A binder for this site on a bacterial PemK/MazF family toxin, from a type II toxin-antitoxin system, had to cover the nonpolar side chains of a helix while accommodating the arginines, amides and exposed backbone around them. All structures and binding effects described here were predicted by computation, and none was measured.

Target sequence: MKPWEIWTGDLFGPHPCVIVSNAGRAERKNRVVVLKCTTIYSGDASPNEFEAVLDESDGLDRKTRCTCDLLFTVDKTGLKNRRGEVAHARRRDIAQKIIRGLCIAGL

Starting minibinder, 82 residues: SKNEKEGKKIAKAFIKALEKGDKKGIRKILEELLELFDKNWEEIKAAIKNILKEFKKVSKKVKKRYGYLIKRFKVIYEIFFD

Structure prediction before any mutation:
Amino acid sequence: MKPWEIWTGDLFGPHPCVIVSNAGRAERKNRVVVLKCTTIYSGDASPNEFEAVLDESDGLDRKTRCTCDLLFTVDKTGLKNRRGEVAHARRRDIAQKIIRGLCIAGL
Amino acid sequence: SKNEKEGKKIAKAFIKALEKGDKKGIRKILEELLELFDKNWEEIKAAIKNILKEFKKVSKKVKKRYGYLIKRFKVIYEIFFD
Repeated sequence: MKPWEIWTGDLFGPHPCVIVSNAGRAERKNRVVVLKCTTIYSGDASPNEFEAVLDESDGLDRKTRCTCDLLFTVDKTGLKNRRGEVAHARRRDIAQKIIRGLCIAGL
Repeated sequence: SKNEKEGKKIAKAFIKALEKGDKKGIRKILEELLELFDKNWEEIKAAIKNILKEFKKVSKKVKKRYGYLIKRFKVIYEIFFD
């Protein structure tokens, strides 16, 4: 498993999970840090400032909400079915949303 | 190096803002740090590293008030840089 890969994980049901642990940790550790994703349906609220949108360019079959301000630590054995990887062009935006959500929100 | 020098400068300004309780200053420095993510990854790494280092020296009052934020910087450093 590598950073930015998208796997299916069990976070209160099956969800796309974006691996955000760096390569060294993702290789050596039994657990990785992930972002939880959920499908965006017609009529759903627009993504907020801490959410990114993923789609077919990332290997997902529908527009998908990626929540960047809540990190989950999961066992690698609970991640199944590699879906793809976050497109290079999105990675900076997601990293910024993680940092903004964790370090700036609530100031 | 230039990146380390600039990172230390940002970190010192950030720690001073924490010591003053200057929430607007803290936010401004963090927004400036975010703008560097596209342009100078090594400067961001140096800034966060030096924030973590310099925070060890702040008063107990500042540690109690802003320790939660530093824990979040540790997570970010580990995810992206370590």

The binder's helices 2 and 4 lay against the target from Ala95 to Leu107, and the end of helix 4 reached target Val20, Asn22 and Val33. Each candidate carried one or two swaps in the binder and was compared with the best design so far, from which it was made.

## Candidate 1: E78Q

E78Q left computed binding about the same and was not kept. Glutamate and glutamine at this helix 4 position both made a backbone hydrogen bond to target Asn22, an interaction that needs no charge.

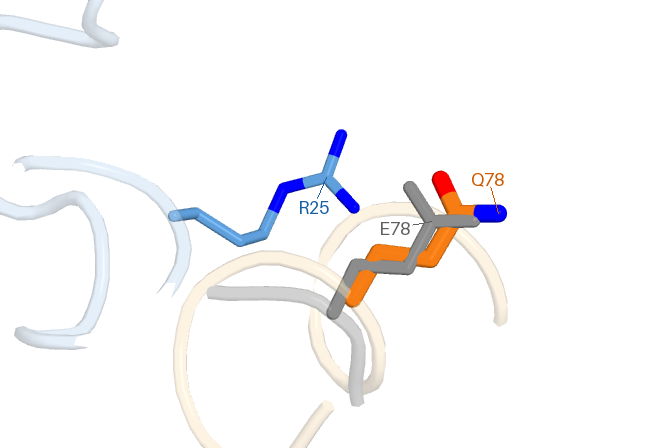
E78Q near target Arg25, with the old side chain in gray, the new one in orange and the target in blue. Throughout, dashed lines are the polar contacts of just the one model drawn; the text goes by what most predictions agree on, which may be fewer bonds.

## Candidate 2: D82S

With D82S, the ranking hardly moved, and the starting design stayed. The binder's terminal aspartate had only grazed target Asn22 and Arg25. Serine made a backbone hydrogen bond to target Arg28, without evident benefit.

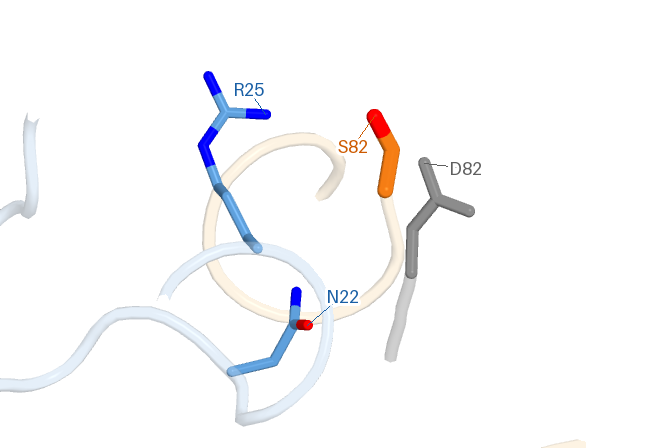
D82S beside target Asn22 and Arg25.

## Candidate 3: L30W

L30W ranked worse and was dropped. Leucine in helix 2 had rested against target Ile104, whereas the variant could not be placed reliably. The large indole may not have fitted between the helices.

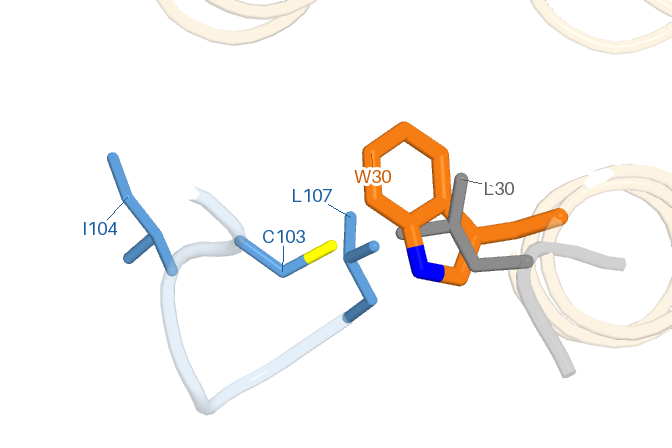
L30W with target Cys103, Ile104 and Leu107.

## Candidate 4: E31W

Computed binding went down with E31W, which was set aside. The swap removed a salt bridge from helix 2 to target Arg100. The new pose was uncertain, so lost charge and added bulk both remained possible causes.

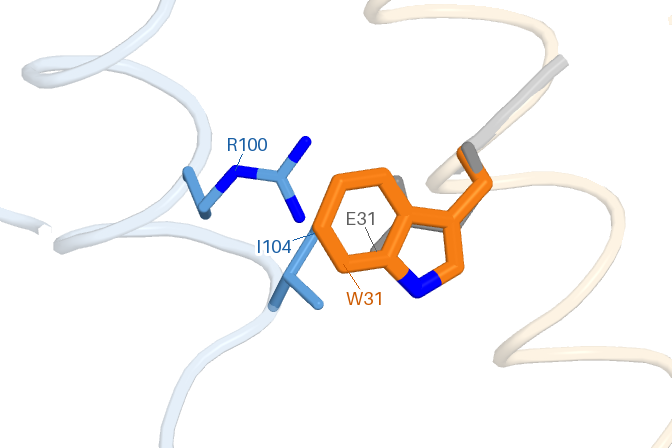
E31W laid onto the earlier pose, with target Arg100 and Ile104.

## Candidate 5: I26W and I76Y

The pair I26W and I76Y was expected to give a far weaker binder and was rejected. Binder Ile26 had contacted target Leu107, and binder Ile76 had covered target Ile99 and Leu102. No dependable pose emerged with the two aromatics, either of which might have crowded the interface.

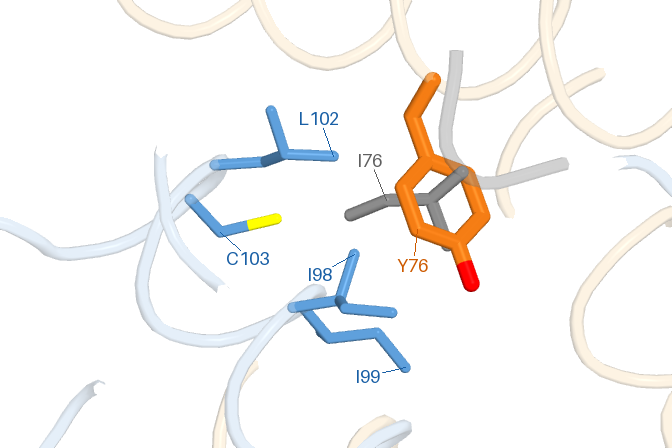
I76Y with target Ile98, Ile99, Leu102 and Cys103.

## Candidate 6: F37M

F37M ranked about level with the start and was not adopted. Methionine in helix 2 preserved phenylalanine's contacts with target Gln96 and Ile99, adding contact with Ala95 and a backbone hydrogen bond to Arg92. The aromatic ring appeared dispensable.

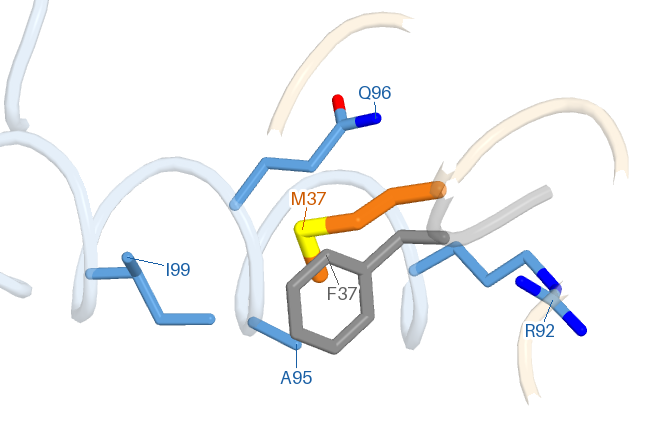
F37M with target Arg92, Ala95, Gln96 and Ile99.

## Candidate 7: F73I and I76V

With F73I and I76V, the modelled interface improved greatly, giving a new best design so far. In helix 4, Ile73 only brushed target Cys103, on which phenylalanine had rested, and Val76 kept target Ile99 but lost Leu102. In helix 2, however, Arg27 gained contact with target Ile104, and Leu30 with target Cys103. Smaller side chains on one helix may have let the other settle closer, although neither swap was tested alone.

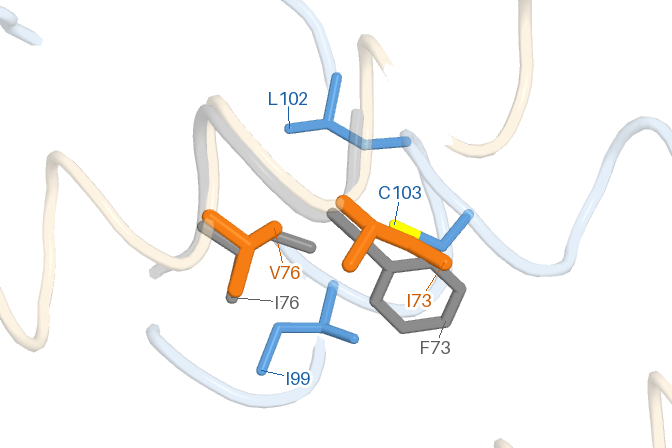
F73I and I76V with target Ile99, Leu102 and Cys103.

## Candidate 8: L34V

L34V raised computed binding and was carried forward. Valine in helix 2 gave up target Ile104 but retained contact with Gln96, Ile99 and Arg100, along with the backbone hydrogen bond to Gln96. Binder Glu35 gained a salt bridge to target Arg100, perhaps because its shorter neighbour left room.

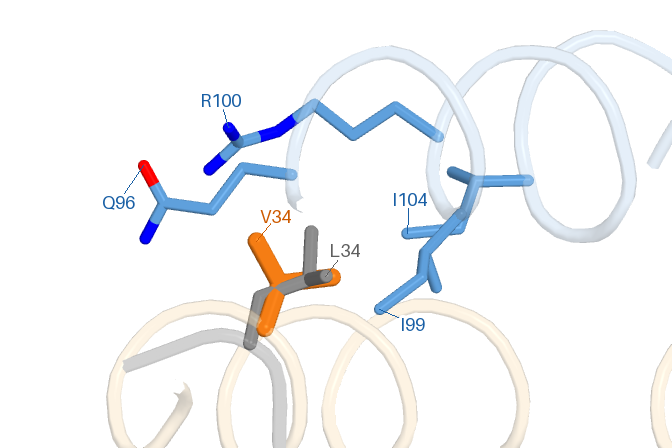
L34V among target Gln96, Ile99, Arg100 and Ile104.

## Candidate 9: V34A and R72Q

Together, V34A and R72Q ranked far worse and were discarded. Alanine kept the backbone hydrogen bond to target Gln96 but no longer packed against it. In helix 4, Arg72 had lain against target Leu102 and hydrogen-bonded to its backbone, whereas glutamine touched target Ala105 instead. Hydrogen bonds from binder Arg27 to target Leu107 and from binder Glu78 to target Arg25 also disappeared. Either swap, or both, could have been responsible.

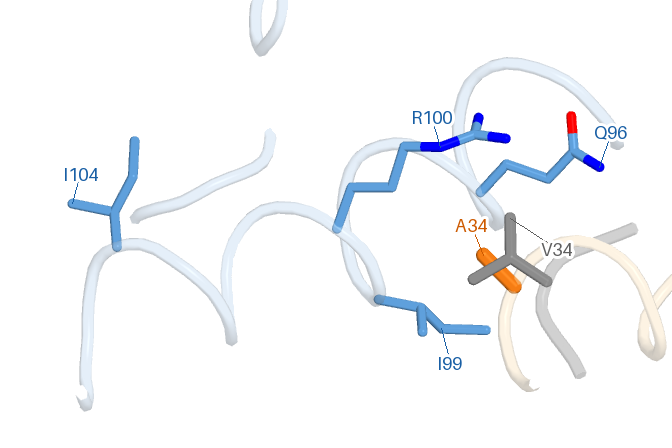
V34A with target Gln96, Ile99, Arg100 and Ile104.

## Candidate 10: F37V

The F37V variant was expected to be a stronger binder and became the best design so far. Phenylalanine had by then been contacting target Ala95 and Ile99, with a backbone hydrogen bond to Arg92; valine lay against target Arg92 and Gln96. Binder Val76 regained target Leu102, while binder Glu35 and Asp38 each lost a contact with Arg92. A compact side chain may have seated the helices well enough to outweigh those losses.

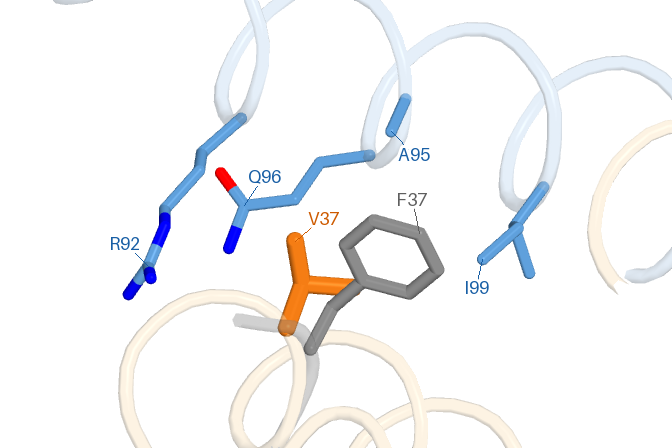
F37V with target Arg92, Ala95, Gln96 and Ile99.

## Candidate 11: F80P

The modelled interface deteriorated sharply with F80P, so phenylalanine stayed. Its ring had covered target Ala95 and Ile98, whereas proline met target Pro3, Trp4, Val20 and Ser21. Despite new contacts nearby, binder Val76 lost target Leu102 and binder Ile79 lost target Val20. Proline lacks a backbone amide hydrogen and may have distorted the end of helix 4.

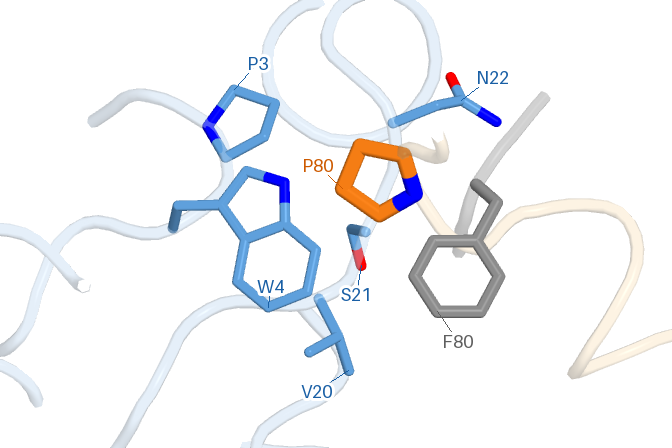
F80P, with the old binder laid onto the new pose, near target Pro3, Trp4, Val20, Ser21 and Asn22.

## Candidate 12: R27V

R27V made little difference to computed binding and was not retained. Valine in helix 2 still touched target Leu107, but lacked arginine's hydrogen bond to that residue's backbone and its contact with target Ile104. Binder Ile26 also lost Leu107. These edge contacts apparently contributed little.

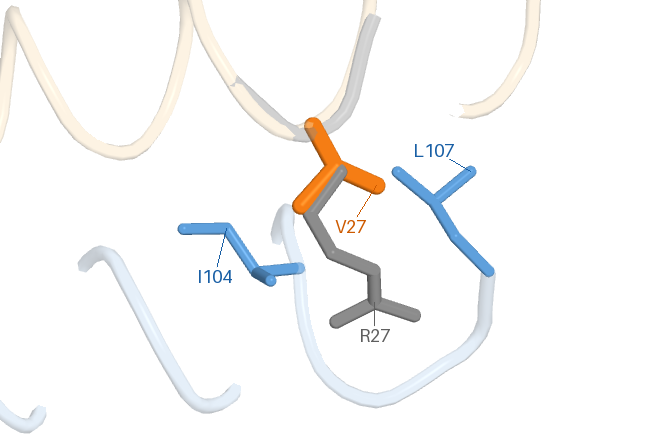
R27V beside target Ile104 and Leu107.

## Candidate 13: E31Q and I79V

Combining E31Q with I79V left the ranking essentially unchanged, and neither was kept. Glutamine lost the salt bridge to target Arg100 and most contact with Ile104. Valine in helix 4 preserved isoleucine's packing with target Val20 and Val33 and its backbone hydrogen bonds to Asn22. The salt bridge seemed expendable, unless the swaps offset each other.

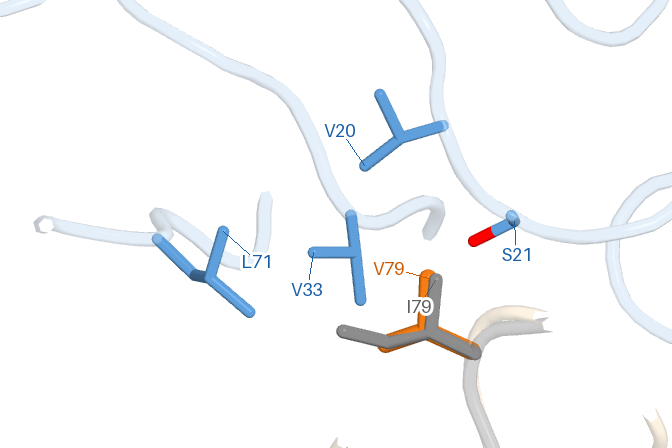
I79V with target Val20, Ser21, Val33 and Leu71.

## Candidate 14: D82Q

Computed binding held steady with D82Q, which was passed over. Like serine earlier, glutamine traded glancing contacts with target Asn22 and Arg25 for a backbone hydrogen bond to Arg28. Among other shifts, binder Asp38 gained a salt bridge to target Arg92 and binder Glu78 lost its bond to target Arg25. The terminus again appeared tolerant.

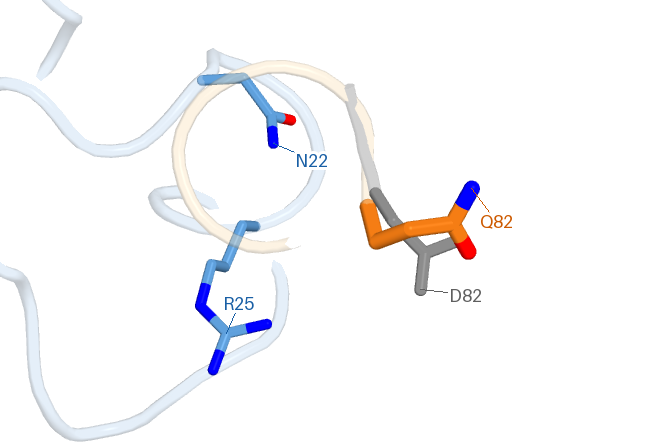
D82Q beside target Asn22 and Arg25.

## Candidate 15: I73Y

I73Y sent computed binding far down and was rejected. Tyrosine kept isoleucine's contact with target Cys103 and added a hydrogen bond to its backbone. However, binder Val34 and Val76 both lost target Ile99, and binder Glu31 lost target Ile104. The ring probably propped the surfaces apart, costing more than the new bond supplied.

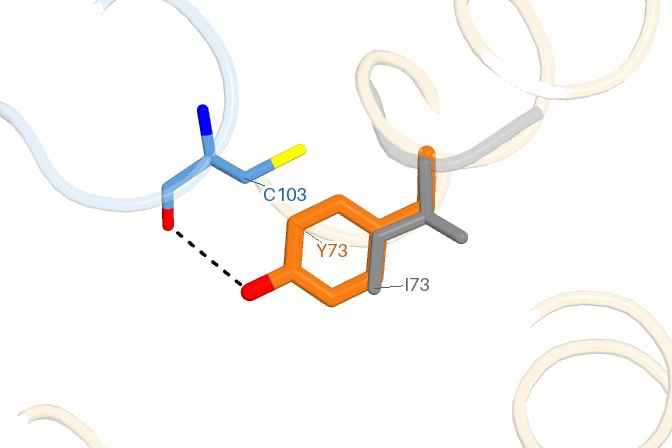
I73Y against target Cys103.

## Candidate 16: V37Q

V37Q ranked far worse, and valine remained. Where valine had nestled against target Arg92 and Gln96, glutamine scarcely reached Arg92, and binder Val76 lost target Leu102. Since methionine had been tolerated here earlier, the polar amide was a likelier cause than length alone.

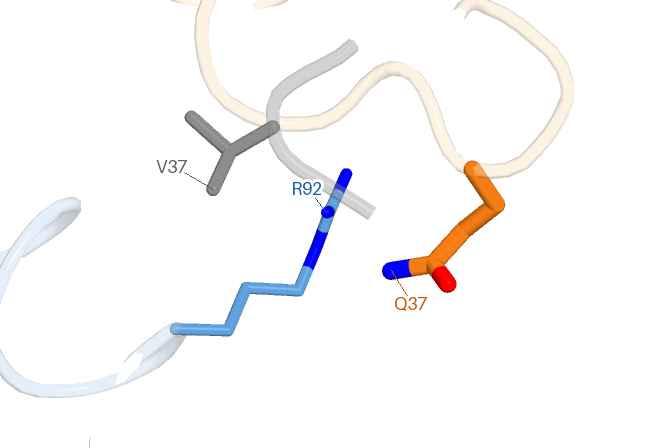
V37Q near target Arg92, with the old binder laid onto the new pose.

## Candidate 17: E31K and I79M

The variant with E31K and I79M was expected to be a much weaker binder and was dropped. Its position on the target was too uncertain to assign contacts. Lysine might have repelled target Arg100, glutamate's former partner, or flexible methionine might have fitted target Val20 and Val33 less well than a branched residue. The effects could not be separated.

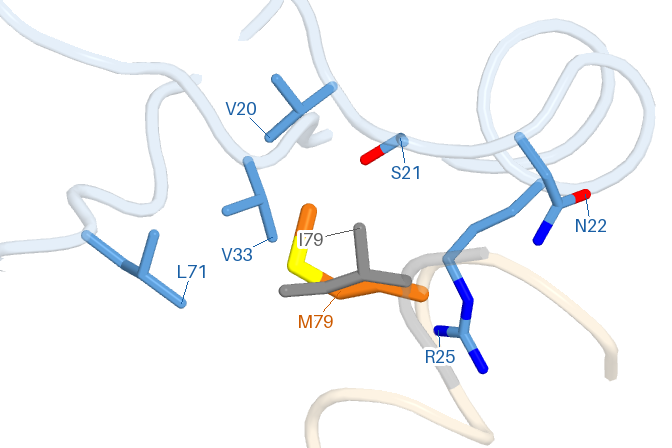
I79M laid onto the earlier pose, with target Val20, Ser21, Asn22, Arg25, Val33 and Leu71.

## The resulting design

The best design overall was candidate 10, which carried L34V, F37V, F73I and I76V. It ranked far better than the start, and its interface was predicted with confidence.

Final sequence: SKNEKEGKKIAKAFIKALEKGDKKGIRKILEELVELVDKNWEEIKAAIKNILKEFKKVSKKVKKRYGYLIKRIKVVYEIFFD

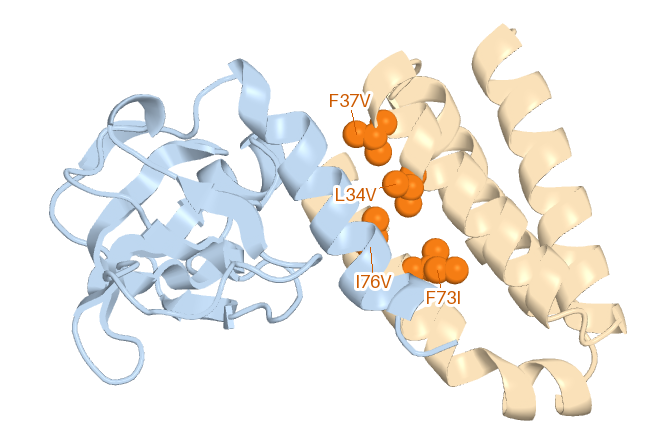
The final complex, with the target in pale blue, the binder in pale orange and the side chains changed from the start as orange spheres.

The predictions favored compact, branched, nonpolar side chains facing the target helix: binder Val34 against target Gln96, Ile99 and Arg100, Val37 against target Arg92 and Gln96, Ile73 against target Cys103, and Val76 against target Ile99 and Leu102. Binder Leu30, Phe80 and isoleucine or valine at 79 extended this surface. Around it, binder Glu31 and Glu35 paired with target Arg100, Arg72 bonded to the backbone of target Leu102, and the backbone at 79 held target Asn22. Binder positions 27, 78 and 82 tolerated the swaps tried.

The predictions disfavored tryptophan at binder position 30 or 31, tyrosine at 73, glutamine at 37 and proline at 80. They also disfavored three pairs whose members were never isolated: I26W with I76Y, V34A with R72Q, and E31K with I79M. Overall, they favored side chains that let both binder helices lie against the target together, over extra bulk or a single added hydrogen bond.